Engineer: The target is sporulation initiation phosphotransferase F from Rhodobacterales.

Target sequence: MSHIYVADDNTEFAEFLATVARREGWTVSLCSNGIELLEKLKLEDGPAFVLVDINMPEMNGIEVIDDMSEIDRPLRVRFVTGGSDATLLAAKMIASARSLSVGRSVFKPVTLDAFRKLLKEEHAELAAL

Starting binder: SMTKEERDFLYRAFKKIARDFGELYDSEMKNGDGSAASKAKLKFYRDNYLLAMGIAQKLANMQ

Here is the predicted structure of the unmutated complex.
């Protein structure tokens, strides 16, 4: 069973993604910051997809990357952003230096169809880990 | 526009990134076998090192 962690402090956006992911057969964990994300990731085993907003408060997506890379789970990661900037580039470069498996970045707003396609892609990626 | 706090954070992040890729480059220079795969890694590490250093310098110049 595929497990997605959605780390984003925008409650309405996170619940939208959770609703879609559950309909697509995913188990969903919602996290409002990087600290909560890391805590929840450590409670479970096995492969997981992490969708993380690079700009959330209290340990944003950049700050969490090093700690995520130390978790003993096969992880697929995608960064979510409202715009293109140096923050996204830094996140991708740190993740690359840590050999994290990172997919294409996700730019807000996210359509239903784009997210469904993304979930199919990540399901396949997790199966290959 | 970027705040001073954001600029300072990103400056430190890109300096750290450059250090990380520099270490990866040095390790591959020491331990690599000269294969096409090893040369591709060296190019990748060097390119990312240079990019991170360039961005850090631009951020420093904004102060």
């Amino acid at each position: 069973m595929s497990h997605i962690y959605v780390a984003d402090d925008n409650t309405e956006f996170a619940e939208f993604l959770a609703t879609v992911a559950r309909r697509e057969g995913w188990t969903v964990s919602l996290c409002s910051n990087g600290i909560e994300l890391l805590e929840k990731l450590k409670l479970e085993d096995g492969p997981a997809f992490v969708l993380v907003d690079i700009n959330m408060p209290e340990m944003n997506g950049i700050e969490v990357i090093d700690d995520m890379s130390e978790i003993d789970r096969p992880l697929r990661v995608r960064f979510v952003t409202g715009g293109s900037d140096a923050t996204l580039l830094a996140a991708k470069m740190i993740a690359s230096a840590r050999s994290l498996s990172v997919g294409r970045s996700v730019f807000k707003p996210v359509t239903l169809d784009a997210f469904r396609k993304l979930l199919k892609e990540e399901h396949a990626e997790l199966a290959a880990l | 526009s970027m705040t001073k706090e954001e600029r300072d954070f990103l400056y430190r992040a890109f300096k750290k990134i450059a250090r990380d890729f520099g270490e990866l480059y040095d390790s591959e220079m020491k331990n690599g076998d000269g294969s096409a795969a090893s040369k591709a890694k060296l190019k990748f590490y060097r390119d990312n090192y240079l990019l991170a250093m360039g961005i850090a310098q631009k951020l420093a110049n904004m102060q």

Analyst: Every structure and outcome here is computed, and none is measured.

Engineer: The first candidate puts leucine in place of the binder's Phe14 and arginine in place of Ile17. What happens?

Analyst: Both sit on the binder's first helix, Phe14 against the target's Leu89, Ala90 and Met93, and Ile17 against Ala90, Met93 and Ile94. The candidate underperforms the start by a wide margin in silico, with no reliable bound arrangement. Shrinking a ring and bringing charge onto a nonpolar patch could each be responsible.

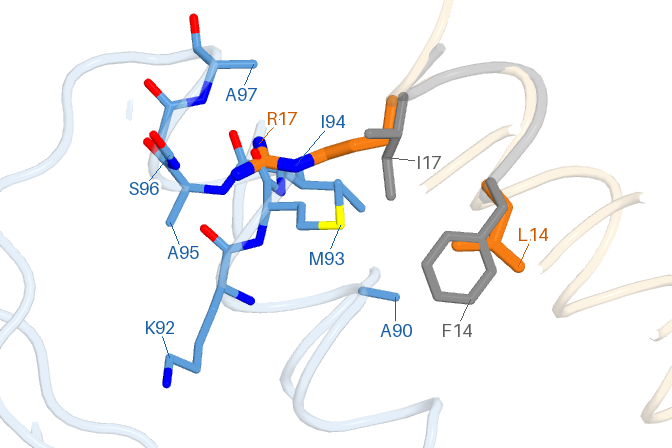
Leucine at 14 and arginine at 17, overlaid on the earlier pose near target Ala90, Met93 and Ile94, with old side chains gray, new ones orange and target residues blue. Throughout, dashed lines are the polar contacts of just the one model drawn; the text counts only contacts that most of the models share.

Engineer: What about glutamate in place of Asp8 and asparagine in place of Asp26?

Analyst: Neither first-helix aspartate keeps a steady contact with the target. The modelled interaction gets stronger, and this candidate becomes the baseline for further mutations. The new residues make no steady contact either, so the contacts don't explain the gain.

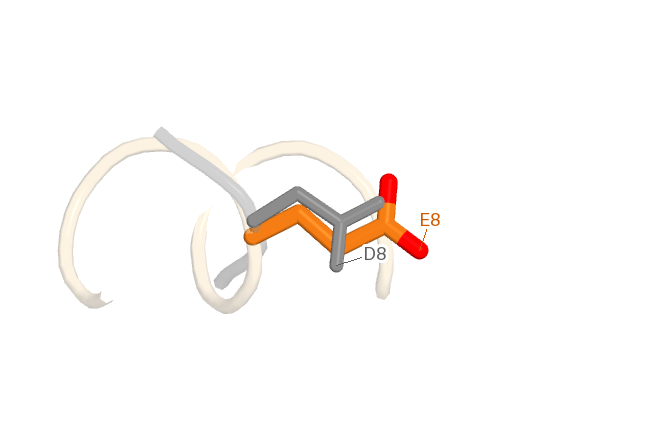
Glutamate in place of Asp8, with no target residue near enough to draw.

Engineer: And valine in place of Leu24?

Analyst: Leu24, further along the first helix, rests on the target's Ala97. The modelled interaction gets much weaker, and the binder's placement becomes uncertain. Valine is shorter and less suited to helices, so it may fail to reach Ala97 or unsettle the helix.

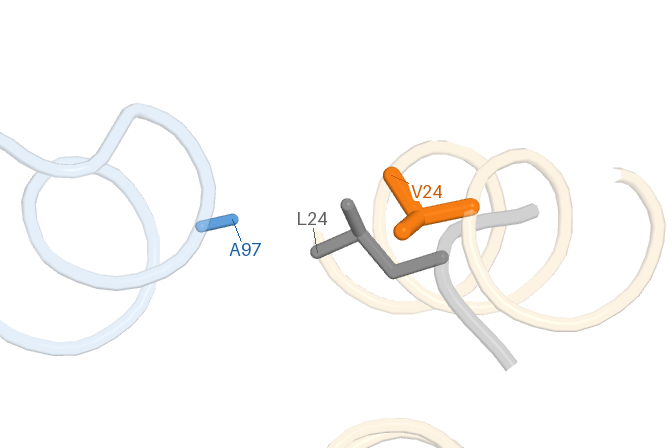
Valine in place of Leu24, beside target Ala97.

Engineer: How does valine in place of Ile17 fare, together with asparagine in place of Asp20?

Analyst: Ile17 lies on the target's Ala90, Met93 and Ile94, while Asp20 forms a salt bridge with its Arg98. This pair underperforms badly in silico, giving no dependable pose. Asparagine gives up the charge pairing, perhaps with nothing in return, but its effect can't be separated from valine's.

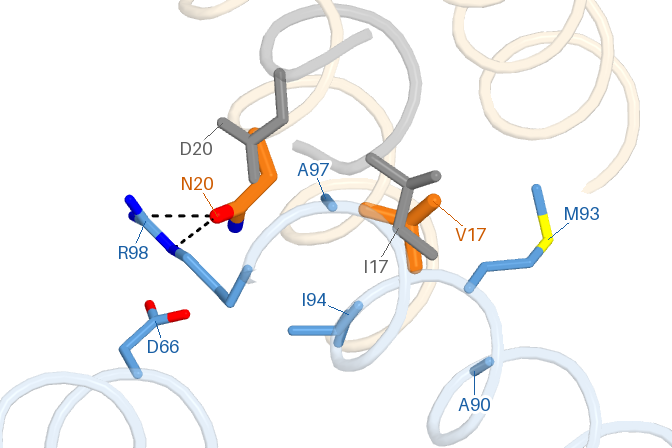
Valine at 17 and asparagine at 20, with target Ala90, Met93, Ile94 and Arg98.

Engineer: What does leucine in place of Phe21 do?

Analyst: In the baseline, this first-helix ring covers the target's Ser96 and Ala97. With leucine, the modelled interaction is far weaker, and no clear binding mode emerges. A broad, flat ring probably covers these small residues better than a branched chain can.

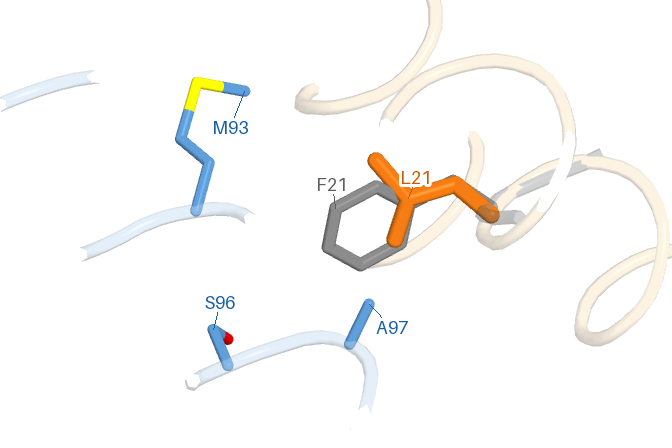
Leucine in place of Phe21, overlaid on the earlier pose by target Met93, Ser96 and Ala97.

Engineer: Suppose histidine goes in place of Phe9, and proline in place of Leu51?

Analyst: Phe9, on the first helix, touches the target's Met59 and Ile62, and Leu51, on the second, touches its Met93. In silico, the candidate greatly underperforms and can't be placed reliably. Proline lacks the backbone hydrogen that a helix needs for bonding, and histidine is more polar than phenylalanine, so either could be at fault.

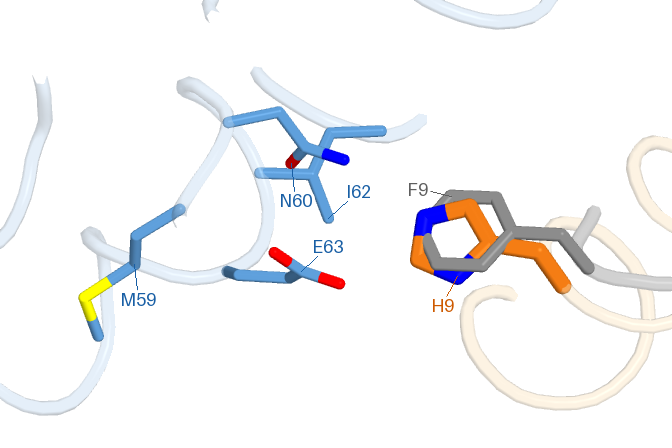
Histidine in place of Phe9, near target Met59, Asn60, Ile62 and Glu63.

Engineer: What comes of valine in place of Leu10?

Analyst: Leu10 reaches from the first helix to the target's Ala86. The modelled interaction weakens sharply, leaving no trustworthy pose. As at position 24, leucine's length may be needed to meet an alanine, which hardly projects from its own helix.

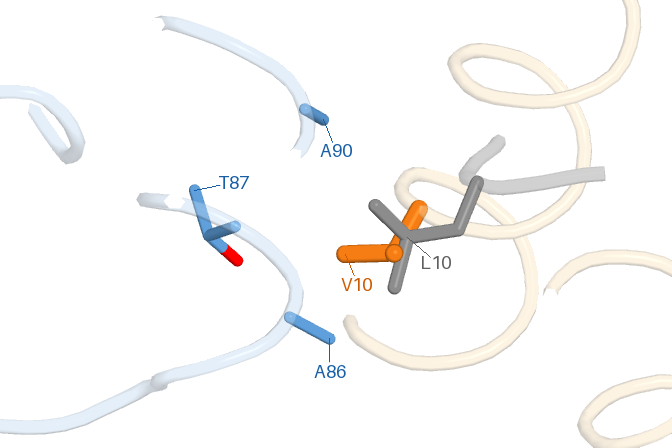
Valine in place of Leu10, with target Ala86, Thr87 and Ala90.

Engineer: And histidine in place of Phe44?

Analyst: Phe44, on the second helix, only grazes the target's Ser96. The candidate underperforms in silico, so phenylalanine stays. Histidine grazes Ser96 too, which leaves the loss unexplained by contacts.

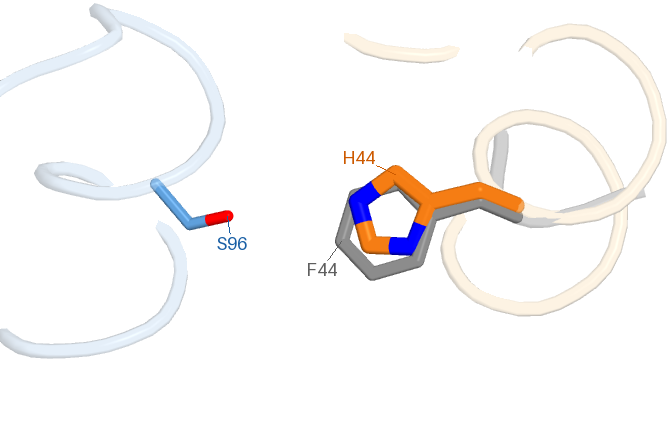
Histidine in place of Phe44, beside target Ser96.

Engineer: How about aspartate in place of Ile17?

Analyst: Ile17 faces the target's nonpolar Ala90, Met93 and Ile94. Here the modelled interaction becomes much weaker, without a settled arrangement. The likely cost is stripping water from a carboxylate where the patch offers no positive partner.

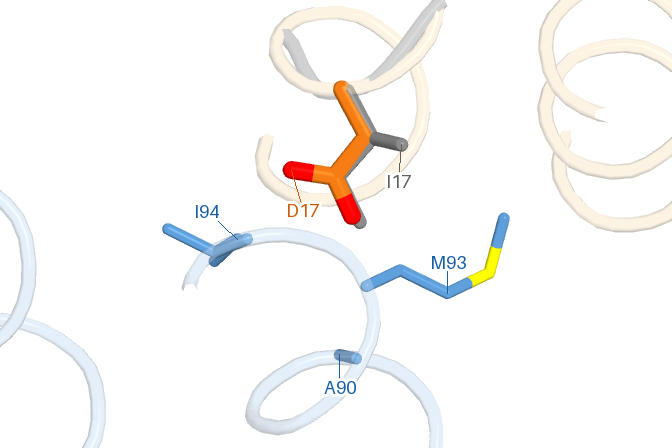
Aspartate in place of Ile17, overlaid on the earlier pose against target Ala90, Met93 and Ile94.

Engineer: What if tyrosine goes in place of Ile17, with leucine in place of Phe21?

Analyst: Ile17 occupies that same patch, and Phe21 lies over the target's Ser96 and Ala97. The combination underperforms heavily in silico, and its position on the target is unclear. Leucine at 21 already causes a large loss alone, so this says little about tyrosine.

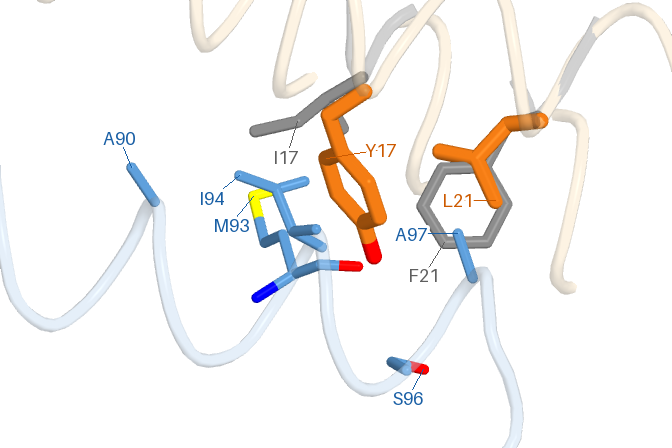
Tyrosine at 17 and leucine at 21, overlaid on the earlier pose near target Met93, Ile94, Ser96 and Ala97.

Engineer: Take valine in place of Phe14 and tryptophan in place of Ile17. What follows?

Analyst: Phe14 contacts the target's Leu89 and Ala90, next to the patch under Ile17. A far weaker modelled interaction follows, with no convincing pose. Valine may leave a gap while tryptophan crowds the target helix, though neither effect is isolated.

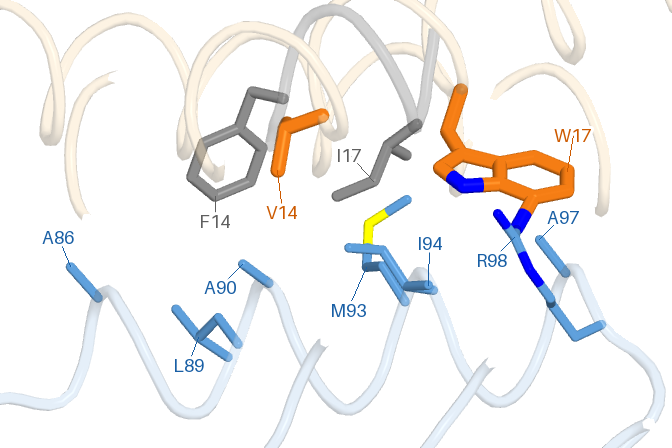
Valine at 14 and tryptophan at 17, with target Leu89, Ala90, Met93 and Ile94.

Engineer: And glutamate in place of Asp20?

Analyst: Asp20 pairs with the target's Arg98. The mutation underperforms severely in silico, and no reliable complex is predicted. Glutamate keeps the charge and adds a methylene, which suggests that side-chain geometry matters here and negative charge alone isn't enough.

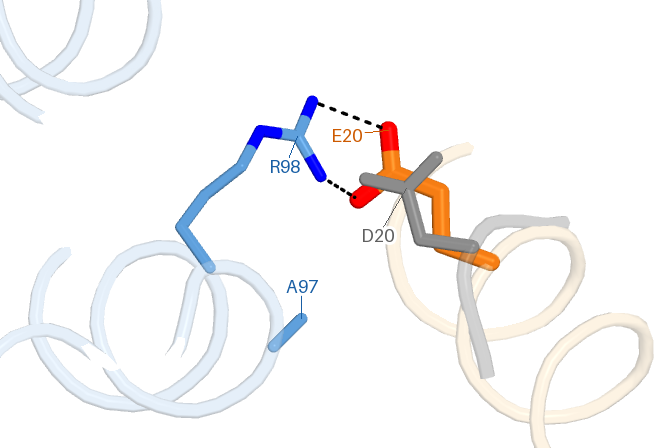
Glutamate in place of Asp20, near target Ala97 and Arg98.

Engineer: What about tyrosine in place of Asp20, plus glutamine in place of Asn48?

Analyst: Asp20 has that salt bridge, and Asn48, on the second helix, leans on the target's Met93. This candidate outperforms by a wide margin in silico and becomes the baseline. Tyr20 hydrogen-bonds to the target's Asp66 and Arg98 and lies against both, as well as Ala97. Gln48 keeps the Met93 contact, and the binder's Lys16 no longer sits near the like-charged Arg98. Tyrosine's mix of packing and hydrogen bonding plausibly outweighs the salt bridge, but the credit belongs to the pair of mutations.

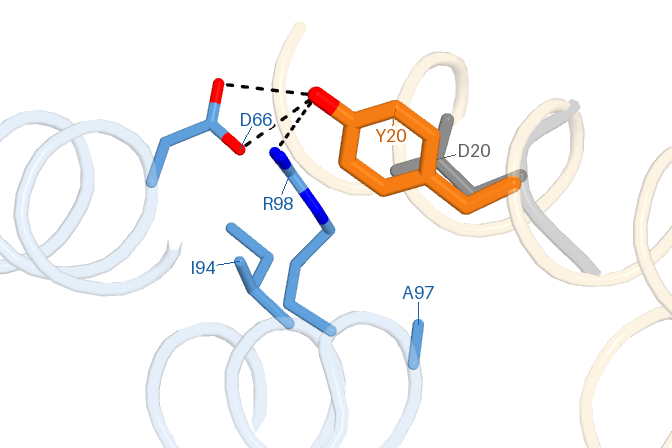
Tyrosine in place of Asp20, among target Asp66, Ile94, Ala97 and Arg98.

Engineer: From there, how do isoleucine in place of Phe14 and serine in place of Lys16 fare?

Analyst: Phe14 sits on the target's Leu89 and Ala90, and Lys16 forms a salt bridge with its Asp66. The modelled interaction gets much weaker, and the pose is uncertain. Losing the ring, the charge pair or both could account for it.

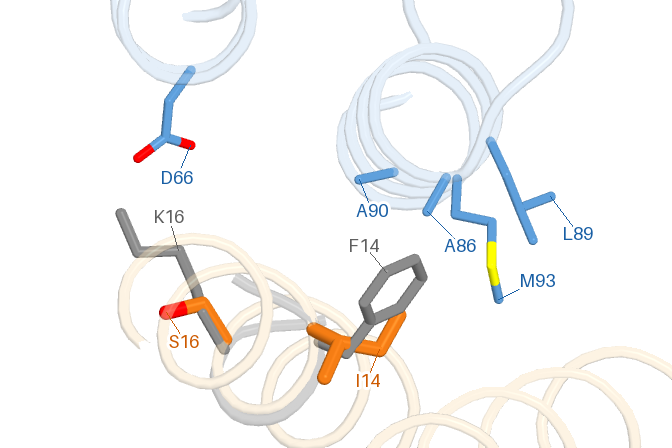
Isoleucine at 14 and serine at 16, overlaid on the earlier pose with target Asp66, Leu89 and Ala90.

Engineer: And tryptophan in place of Ile17 with valine in place of Tyr20?

Analyst: Ile17 meets the target's Ala90, Met93 and Ile94, while Tyr20 engages its Asp66, Ala97 and Arg98. In silico this greatly underperforms the baseline, with no dependable placement. Valine can't make tyrosine's side-chain hydrogen bonds, and tryptophan may again be too bulky.

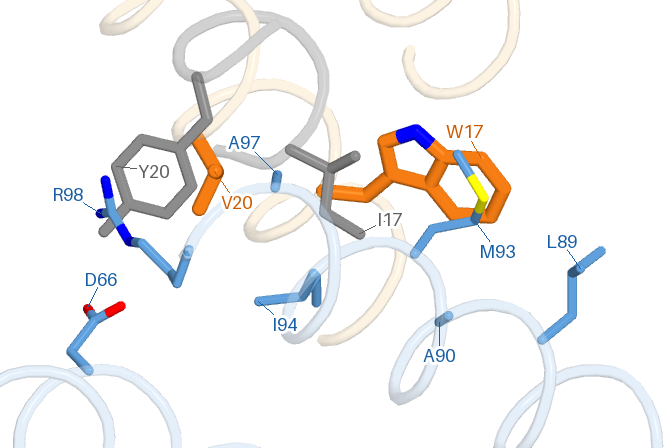
Tryptophan at 17 and valine at 20, near target Asp66, Met93, Ile94 and Arg98.

Engineer: What does lysine in place of Leu51 do?

Analyst: Leu51 touches the target's Met93. The modelled interaction stays about the same, and the baseline keeps leucine. Lys51 lies along the target's Leu89 and Met93, so its hydrocarbon stem probably substitutes for leucine while the charged tip stays in water.

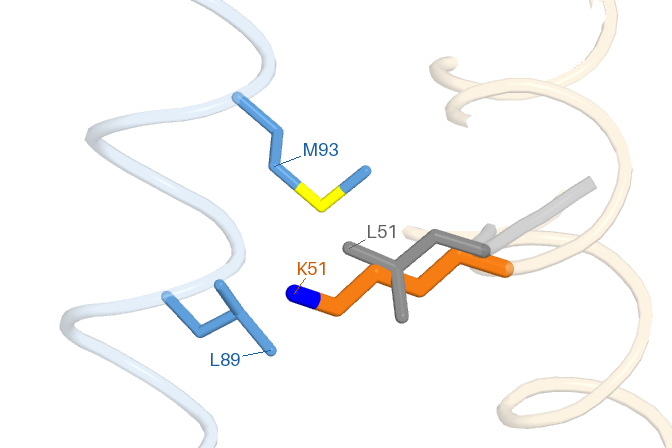
Lysine in place of Leu51, beside target Leu89 and Met93.

Engineer: And lysine in place of Phe14?

Analyst: Phe14 covers the target's Leu89 and Ala90. The candidate underperforms drastically in silico and has no clear binding mode. A flexible, charged chain seems a poor substitute for a ring here, consistent with the losses in every paired mutation that removes Phe14.

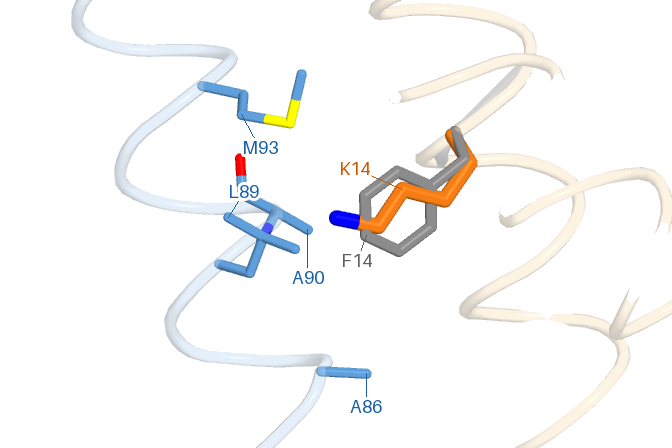
Lysine in place of Phe14, overlaid on the earlier pose by target Ala86, Leu89, Ala90 and Met93.

Engineer: How about alanine in place of Ile17?

Analyst: Ile17 still rests on the target's Ala90, Met93 and Ile94. The modelled interaction gets stronger, and alanine joins the baseline. Ala17 only brushes Met93 and Ile94, but the binder's Lys16 now reaches Ile94 and its Ala52 reaches Met93. A very small, uncharged residue may let the surrounding surfaces settle closer together.

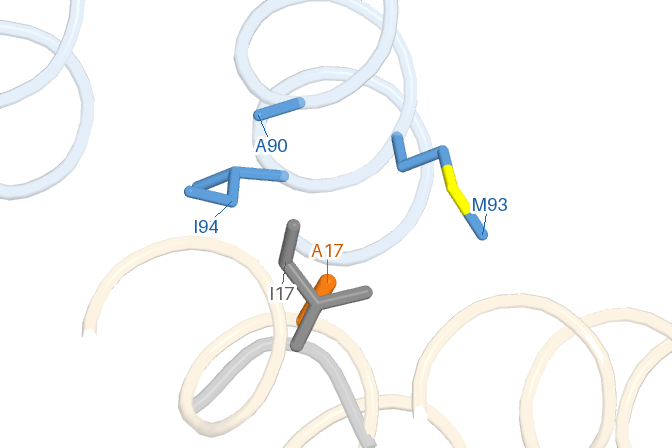
Alanine in place of Ile17, with target Ala90, Met93 and Ile94.

Engineer: Which design comes out best overall?

Analyst: The one carrying Glu8, Ala17, Tyr20, Asn26 and Gln48. It far outperforms the start in silico, and its interface is predicted with confidence.

Final binder: SMTKEEREFLYRAFKKAARYFGELYNSEMKNGDGSAASKAKLKFYRDQYLLAMGIAQKLANMQ

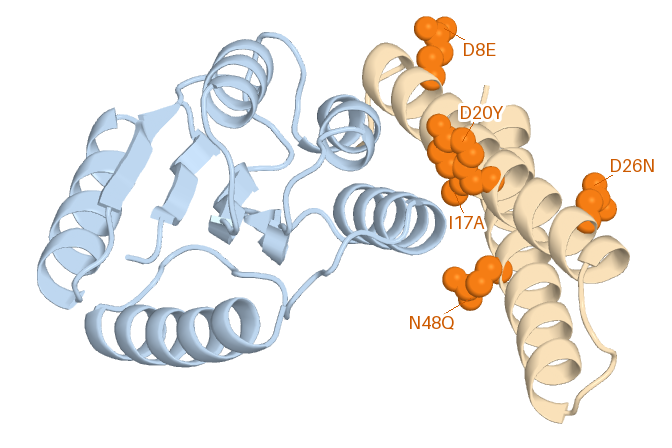
The whole final complex, with the target pale blue, the binder pale orange and side chains that differ from the start as orange spheres.

Engineer: So what does this target want from a binder?

Analyst: The predictions favor a nonpolar face along the target helix from Ala86 to Ala97. The binder's first helix supplies most of it: leucines at 10 and 24 reach the alanines at either end, and phenylalanines at 14 and 21 flank Met93. Between those rings, position 17 does best with alanine. Phe9 extends the interface to the target's Ile62, and Lys16 pairs with its Asp66, though neither is mutated alone. Tyrosine at 20, introduced alongside Gln48, is favored for spanning the target's Asp66 and Arg98. On the second helix, Gln48, Leu51 and Ala52 gather around the target's Met93, with lysine tolerated at 51.

The predictions disfavor shortening Leu10 or Leu24 to valine, removing the rings at 14 or 21, aspartate at 17, glutamate at 20 and histidine at 44. Bulky residues at 17 and proline in the second helix also look risky, although that evidence comes only from paired mutations.